A minibinder against a SpoIIAA-like protein

The target was a SpoIIAA-like protein from Mariprofundus sp. NF, possibly a single domain of it: MEEHGFVLIKLFGVVDDKTLLDLVTSHAEKTQSIPDMKEFIDCREISNIDELTVHGVRHVANHIGDKPEWLLALLINDTPLLQGMAEGYRASSLEQRKDVKIFTELNEAISWITQGEDELASAITAFIN

The starting design was a 90-residue minibinder: MSKFELAFDNPDEAAELLESIDLSPEEAKKLIEFLAGYFGSGLQVEAMKIDPKKNKAIVKFSNRNGNFKMIIMFFFKSKKSKEKFLESLQ

Here is the predicted structure of the unmutated complex.
Amino acid sequence: MEEHGFVLIKLFGVVDDKTLLDLVTSHAEKTQSIPDMKEFIDCREISNIDELTVHGVRHVANHIGDKPEWLLALLINDTPLLQGMAEGYRASSLEQRKDVKIFTELNEAISWITQGEDELASAITAFIN
Amino acid sequence: MSKFELAFDNPDEAAELLESIDLSPEEAKKLIEFLAGYFGSGLQVEAMKIDPKKNKAIVKFSNRNGNFKMIIMFFFKSKKSKEKFLESLQ
């Protein structure tokens, strides 16, 4: 049975093009030697994206690098703007990942990224809360 | 102040606490240094918390003006996954 590292990220507050670029490039650089990571990003506490653009999201997505065994679950609030931004990120990064999925329901995101492993699901629930 | 918050305020206590949750002192220092330097510009570490019941570390970052924050946690399902991850930190 293969075992993987797991990364949980929760974002809060104002996200603009520069902040997103700095975050993603640093994260990608720091994790570039890890071939098979599962990643869960909770974006529900982002309060302002007025300065985040579709161009900025696509640019950042192209800076991730090739990580063909990584999985990413993006958890967002269900609004058309956030759905569009998240889809732009997913579409631009999908060929560089094993899979990228967007969720608006916490339990669905947990179920997908943990693949039914109860201990990992409990850890995510404790972290989020 | 919780025990986890005190451990992050005192690096020697953080290393000792991580040892008690099945991390060697060397592994604990490597993980703490990795997390402390995670973002070299634009973001600053506000706090680190360690849960002695599980192999995890939680780090909180903010930008200079405080209007963006991020919490990141590394979690390992097993000792084998932990060792694989720590070997990948280069």

The site centred on an exposed strand of the target, from Phe6 to Val14. The binder's third strand ran alongside it, making backbone hydrogen bonds at every second residue from Asn67 to Phe75. Its side chains reached the target helix bearing Leu23 on one side, and the helix bearing Phe127 on the other.

All structures and binding effects here came from a model, and experiments might show something different. Each mutant of the binder was compared with the parent sequence, meaning the best design up to that point.

The first mutant had leucine in place of Lys69 and methionine in place of Ser88, and was predicted to bind more weakly. Leu69 kept its backbone bond and packing with the target's Phe12. Met88 kept the bond to the target's Ser33 and added contact with Ile34 and Pro35, so the contacts did not explain the decline.

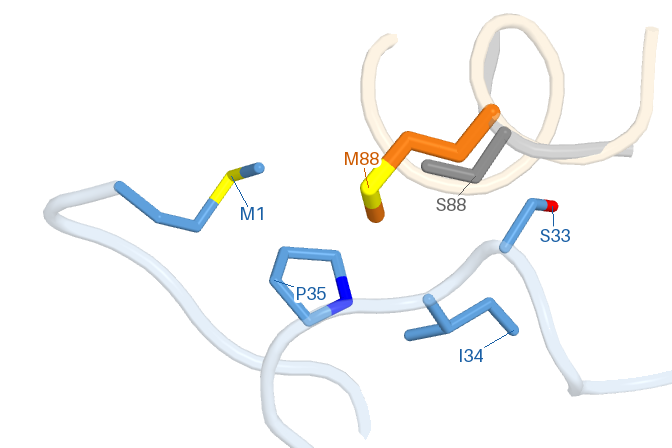
Methionine in place of Ser88 beside target Ser33, Ile34 and Pro35, with the old side chain gray, the new one orange and target residues blue. These views use one predicted model apiece and draw its polar contacts as dashes; some don't hold up in repeat predictions, and the text doesn't count them.

Glycine in place of Phe34, with glutamate in place of Phe76, was predicted to be strongly deleterious, and no reliable complex emerged. Phe34 had rested against the target's Lys30, while Phe76 had only grazed its Gly5. Losing two aromatic rings, and putting flexible glycine in a helix, may have unsettled the binder's own fold.

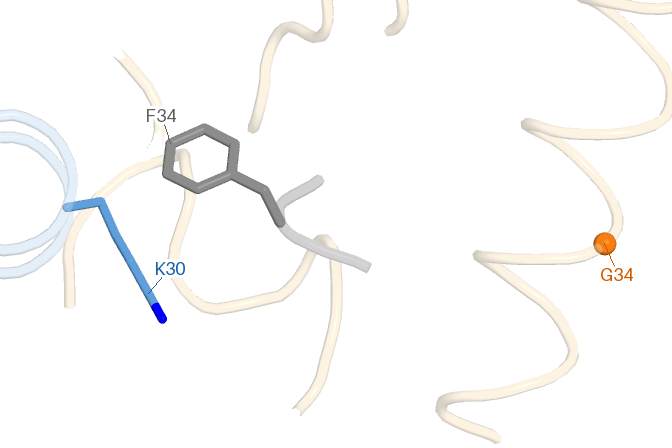
Glycine in place of Phe34 near target Lys30, overlaid on the parent's pose.

Next came glutamine in place of Lys77 and aspartate in place of Ser78, which together were predicted to be neutral. Lys77 had formed a salt bridge with the target's Glu117, whereas glutamine only brushed it. Loop position 78 had no lasting contact either way. The ion pair seemed dispensable, as those exposed to water often are.

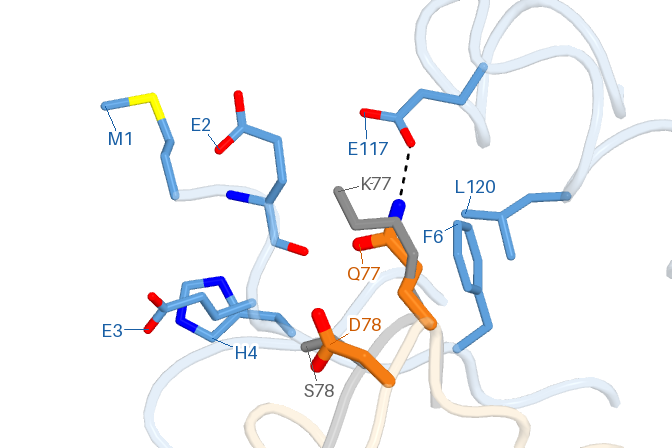
Glutamine in place of Lys77 and aspartate in place of Ser78, with target Glu3, Glu117 and Leu120.

Isoleucine in place of Phe68 and leucine in place of Met70 were expected to reduce affinity greatly, and left the binding mode uncertain. On the pairing strand, Phe68 had covered the target's Leu11, Val15 and Thr19, and Met70 its Ile9, Leu11 and Leu23. Both replacements were hydrophobic, which suggested that this surface also demanded a particular shape.

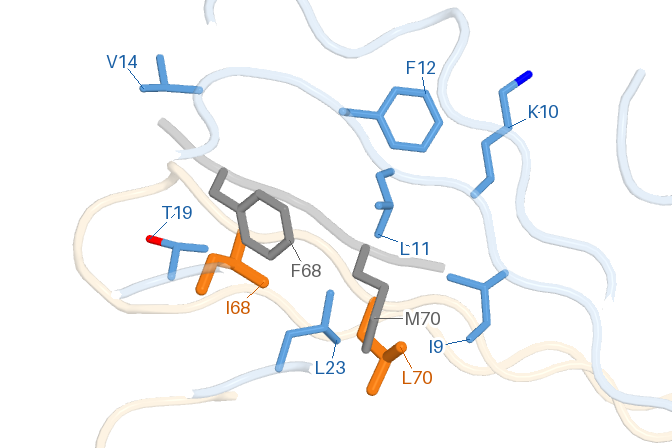
Isoleucine in place of Phe68 and leucine in place of Met70, overlaid on the parent's pose near target Ile9, Leu11, Thr19 and Leu23.

With tryptophan in place of Ile71 and leucine in place of Phe85, predicted affinity stayed about the same. The larger ring kept isoleucine's contacts with the target's Phe12 and Phe127 and also lay against Lys10. Leu85, in the binder's last helix, lost the target's Ile34 and Met37. A gain and a loss may have cancelled.

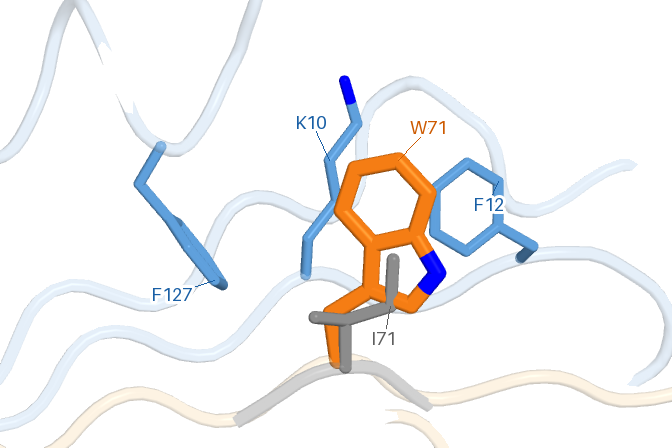
Tryptophan in place of Ile71, with target Lys10, Phe12 and Phe127.

The mutant with leucine in place of both Asn67 and Ser88 was inferior by the score. Leu67 held the target's Val14 as asparagine had, while Leu88 exchanged the hydrogen bond to the target's Ser33 for packing on Ser33 and Ile34. Both hydrophobic replacements at 88 had now accompanied a decline, though neither was tested alone.

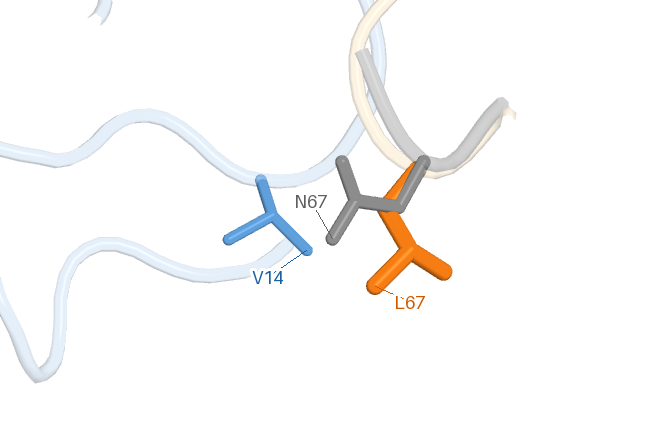
Leucine in place of Asn67, beside target Val14.

Leucine in place of both Ile72 and Phe75 was predicted to be beneficial, and this mutant became the parent sequence. Leu72 kept the target's Ile9 but released Val7. Leu75 kept the backbone bond to the target's Phe6 but lacked the ring's packing on Leu120 and Ala123. The contacts offered no reason for the gain, though the strand may have sat more comfortably.

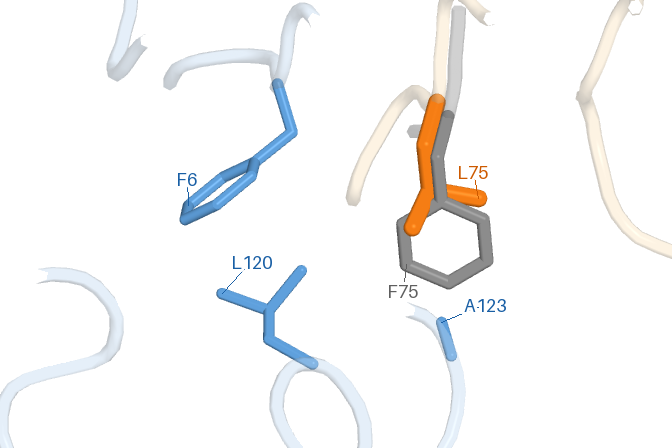
Leucine in place of Phe75, with target Phe6, Leu120 and Ala123.

For lysine in place of Phe39 and alanine in place of Leu72, the predicted effect was negative. From a binder loop, Phe39 had leaned on the target's Leu23 and Ser26, but lysine found no stable partner. Alanine scarcely reached the target's Ile9. Both changes uncovered hydrophobic surface, so either could have been responsible.

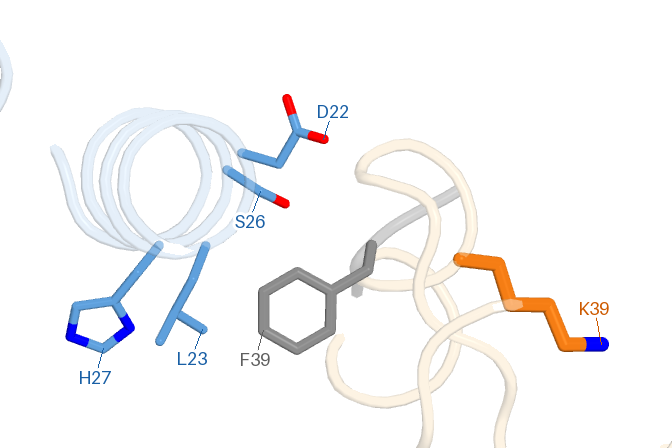
Lysine in place of Phe39, with target Asp22, Leu23, Ser26 and His27.

Glycine in place of Met70, with glutamine in place of Ser81, was predicted to bind far more tightly, and both changes entered the parent sequence. Serine had hardly reached the target's N-terminal loop; glutamine, extending from the binder's last helix, hydrogen-bonded to the backbone of its Glu3 and lay along Glu3, His4 and Gly5. Glycine gave up methionine's packing, but the binder's Leu43 and Phe61 now met the target's Leu23, and Leu43 also met Asp22. Removing a side chain may have let its neighbours close in, although the credit could not be divided between the changes.

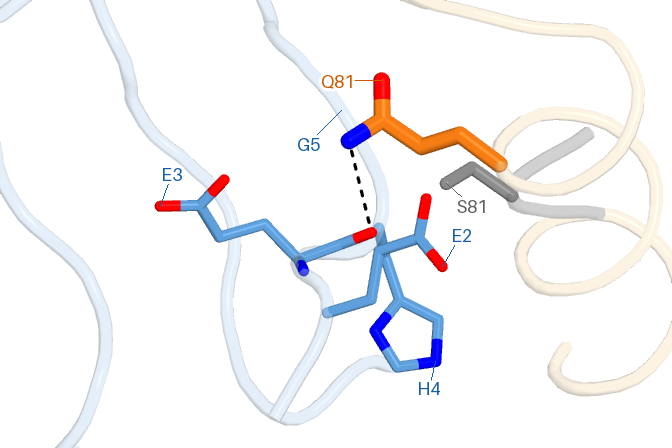
Glutamine in place of Ser81, with target Glu2, Glu3, His4 and Gly5.

Threonine in place of Asn10 and arginine in place of Ser41 were predicted to be neutral, and were not kept. Binder position 10 stayed off the interface. Ser41 had just grazed the target's Asp22, whereas arginine packed on Asp22 and Thr25 and formed a salt bridge with Glu29. Again, a peripheral ion pair seemed to count for little.

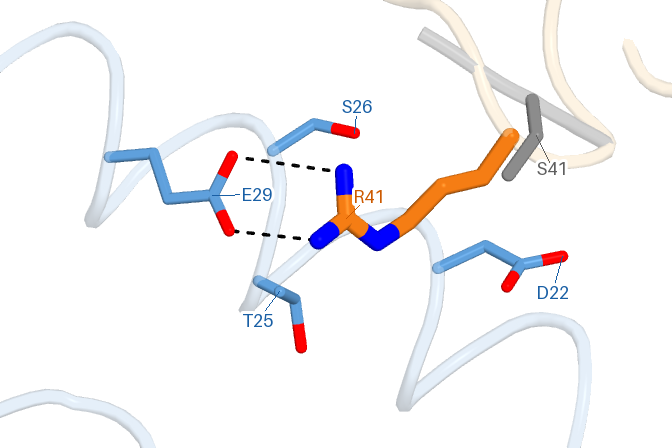
Arginine in place of Ser41, with target Asp22, Thr25 and Glu29.

A mutant carrying phenylalanine in place of Tyr38 and glutamate in place of Ile71 was far inferior by the score. Without its hydroxyl, loop residue 38 lost its original hydrogen bond to the target's His27, although backbone bonds to Ser26 and His27 appeared. Glu71 preserved the strand pairing but set a charge against the target's Phe12 and Phe127, where shedding water would probably be costly.

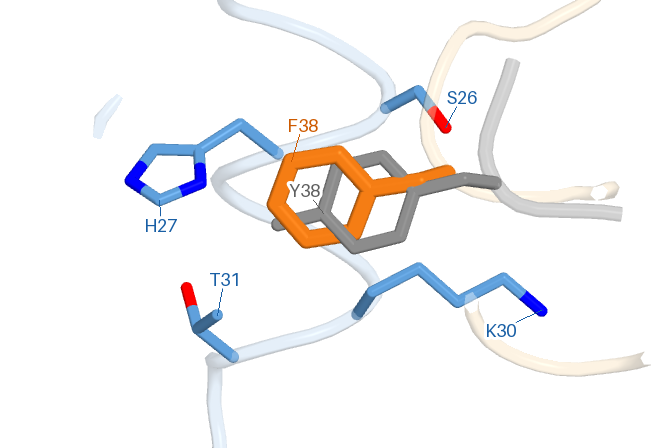
Phenylalanine in place of Tyr38, with target Ser26, His27, Lys30 and Thr31.

Arginine in place of Ser41, this time with tyrosine in place of Met73, was expected to reduce affinity. Arginine repeated its earlier contacts, and tyrosine, like methionine, touched the target's Leu8 and Phe127. Since arginine had been tolerated before, suspicion fell on tyrosine, whose rigid ring may have fitted less well than a flexible chain.

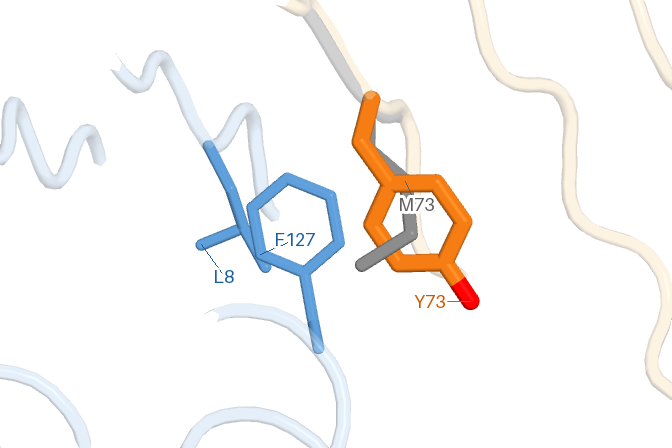
Tyrosine in place of Met73, with target Leu8 and Phe127.

Phenylalanine in place of Gly70 and glutamate in place of Ile71 had a strongly negative predicted effect. The ring reached the target's Ile9, Leu11 and Leu23, as methionine once had, but the binder's Phe39, Leu43 and Phe61 each lost a contact with the target helix. Refilling the space apparently displaced them, while Glu71 again placed a charge against aromatic rings.

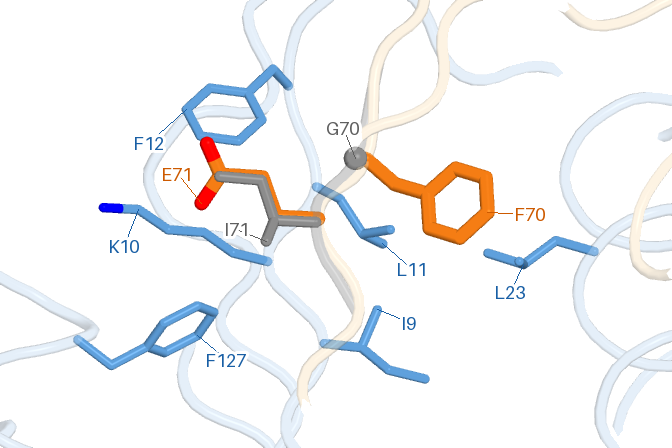
Phenylalanine in place of Gly70 and glutamate in place of Ile71, with target Ile9, Leu11, Phe12, Leu23 and Phe127.

When phenylalanine in place of Gly70 was paired with histidine in place of Gln81, the mutant was predicted to bind much more weakly. Phe70 met the target's Leu11 and Leu23, and the binder's Phe39 and Leu43 again lost contacts. Histidine stayed against the target's His4 and Gly5 but missed the bond to Glu3. Both changes plausibly hurt.

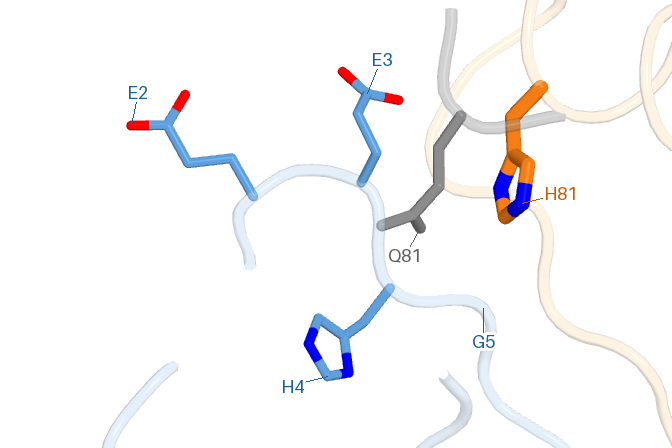
Histidine in place of Gln81, with target Glu2, Glu3, His4 and Gly5.

Phenylalanine in place of Tyr38, together with histidine in place of Gln81, was predicted to be highly deleterious. Here histidine did bond to the target backbone at Glu3 and His4, so a missing bond at 81 could not be the explanation. Phe38 lost the hydrogen bond to the target's His27 and the packing on Lys30, and its neighbour Phe39 came away from the target helix.

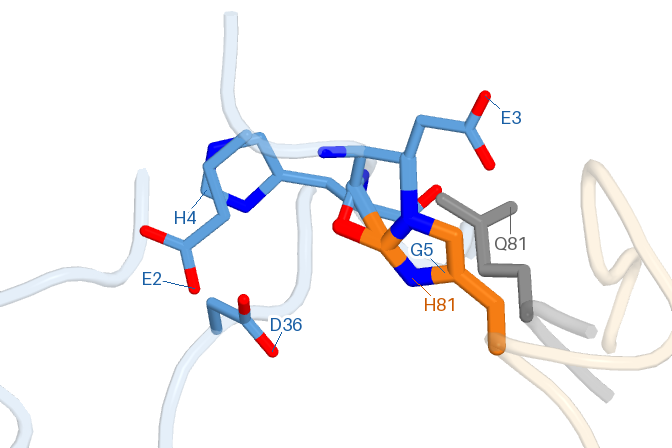
Histidine in place of Gln81, with target Glu3, His4, Gly5 and Asp36.

Isoleucine in place of Leu72 and tyrosine in place of Met73 proved inferior by the score. Position 72 still touched the target's Ile9, and position 73 its Leu8 and Phe127, leaving no visible cause. Tyr73 had now appeared in two declining mutants, though the return to isoleucine could also have contributed.

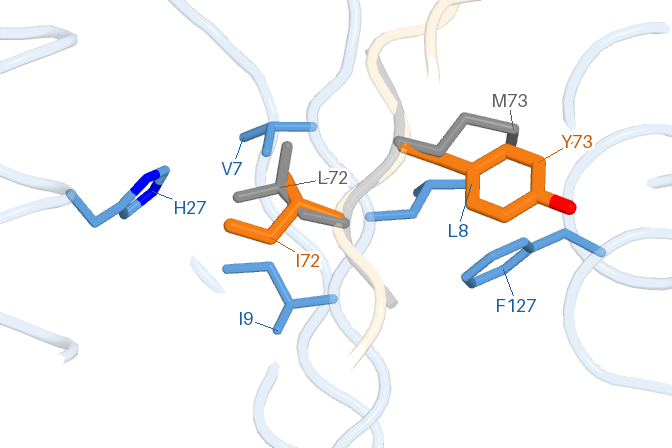
Isoleucine in place of Leu72 and tyrosine in place of Met73, with target Leu8, Ile9 and Phe127.

Combining phenylalanine in place of Tyr38 with arginine in place of Ser41 was expected to reduce affinity sharply. Arginine again paired with the target's Glu29. Phe38 still packed on the target's His27 and Lys30, but made no hydrogen bond. Given arginine's earlier neutral showing, this was the clearest sign that the tyrosine hydroxyl mattered.

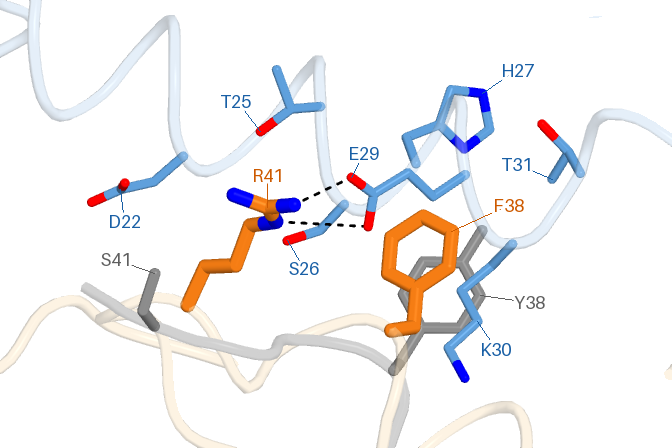
Phenylalanine in place of Tyr38 and arginine in place of Ser41, with target His27, Glu29 and Lys30.

Valine in place of Phe68 and tryptophan in place of Met73 were predicted to bind far more weakly, with no dependable placement on the target. Valine was probably too small to span the target's Leu11, Val14, Val15 and Thr19 as the ring had, and tryptophan may have crowded its Leu8 and Phe127.

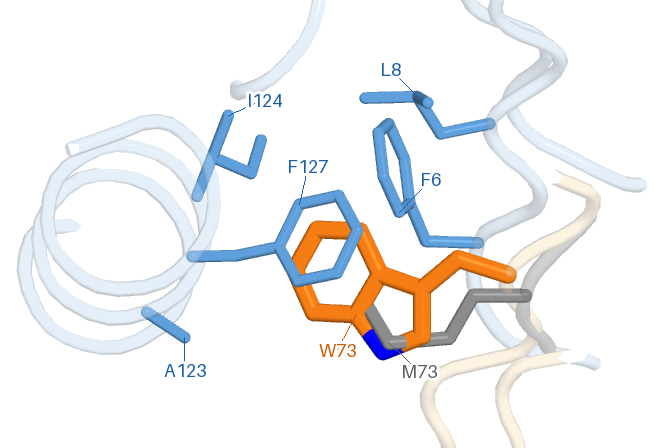
Tryptophan in place of Met73, with target Leu8, Ala123 and Phe127.

The best design overall therefore carried Gly70, Leu72, Leu75 and Gln81. It had a confidently modelled interface and was predicted to bind far more tightly than the starting design.

Its sequence was: MSKFELAFDNPDEAAELLESIDLSPEEAKKLIEFLAGYFGSGLQVEAMKIDPKKNKAIVKFSNRNGNFKGILMFLFKSKKQKEKFLESLQ

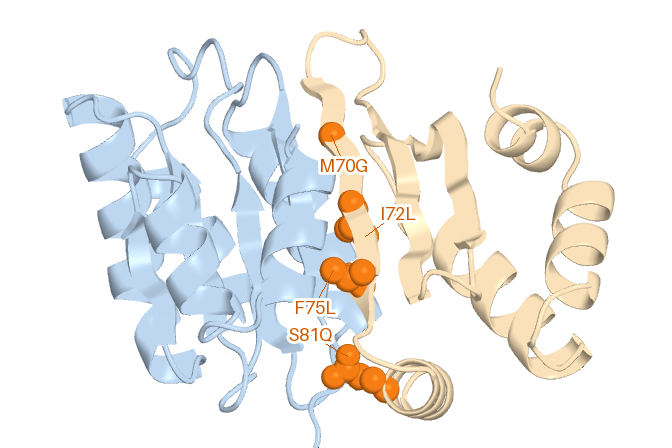
The final complex, with the target pale blue, the binder pale orange and side chains that differ from the start as orange spheres.

The predictions favored a binder that paired its backbone with the target's exposed strand and covered the hydrophobic surface on both sides. Toward the target's Leu11 and Leu23, they favored an aromatic ring at binder position 68, leucine at 72 and glycine at 70, with Phe39, Leu43 and Phe61 closing around Leu23. Toward the target's Phe127, they favored a hydrophobic residue at 71, flexible methionine at 73 and leucine at 75. The preferred polar contacts were Tyr38 with the target's His27 and Gln81 with the backbone of its Glu3, while salt bridges at the rim made little difference.

Because changes came in pairs, the warnings remained inferences. The predictions argued against removing the Tyr38 hydroxyl or the rings at 34, 39, 68 and 76, and against bulk at 70, charge at 71, aromatics at 73, histidine at 81 and large hydrophobic residues at 88.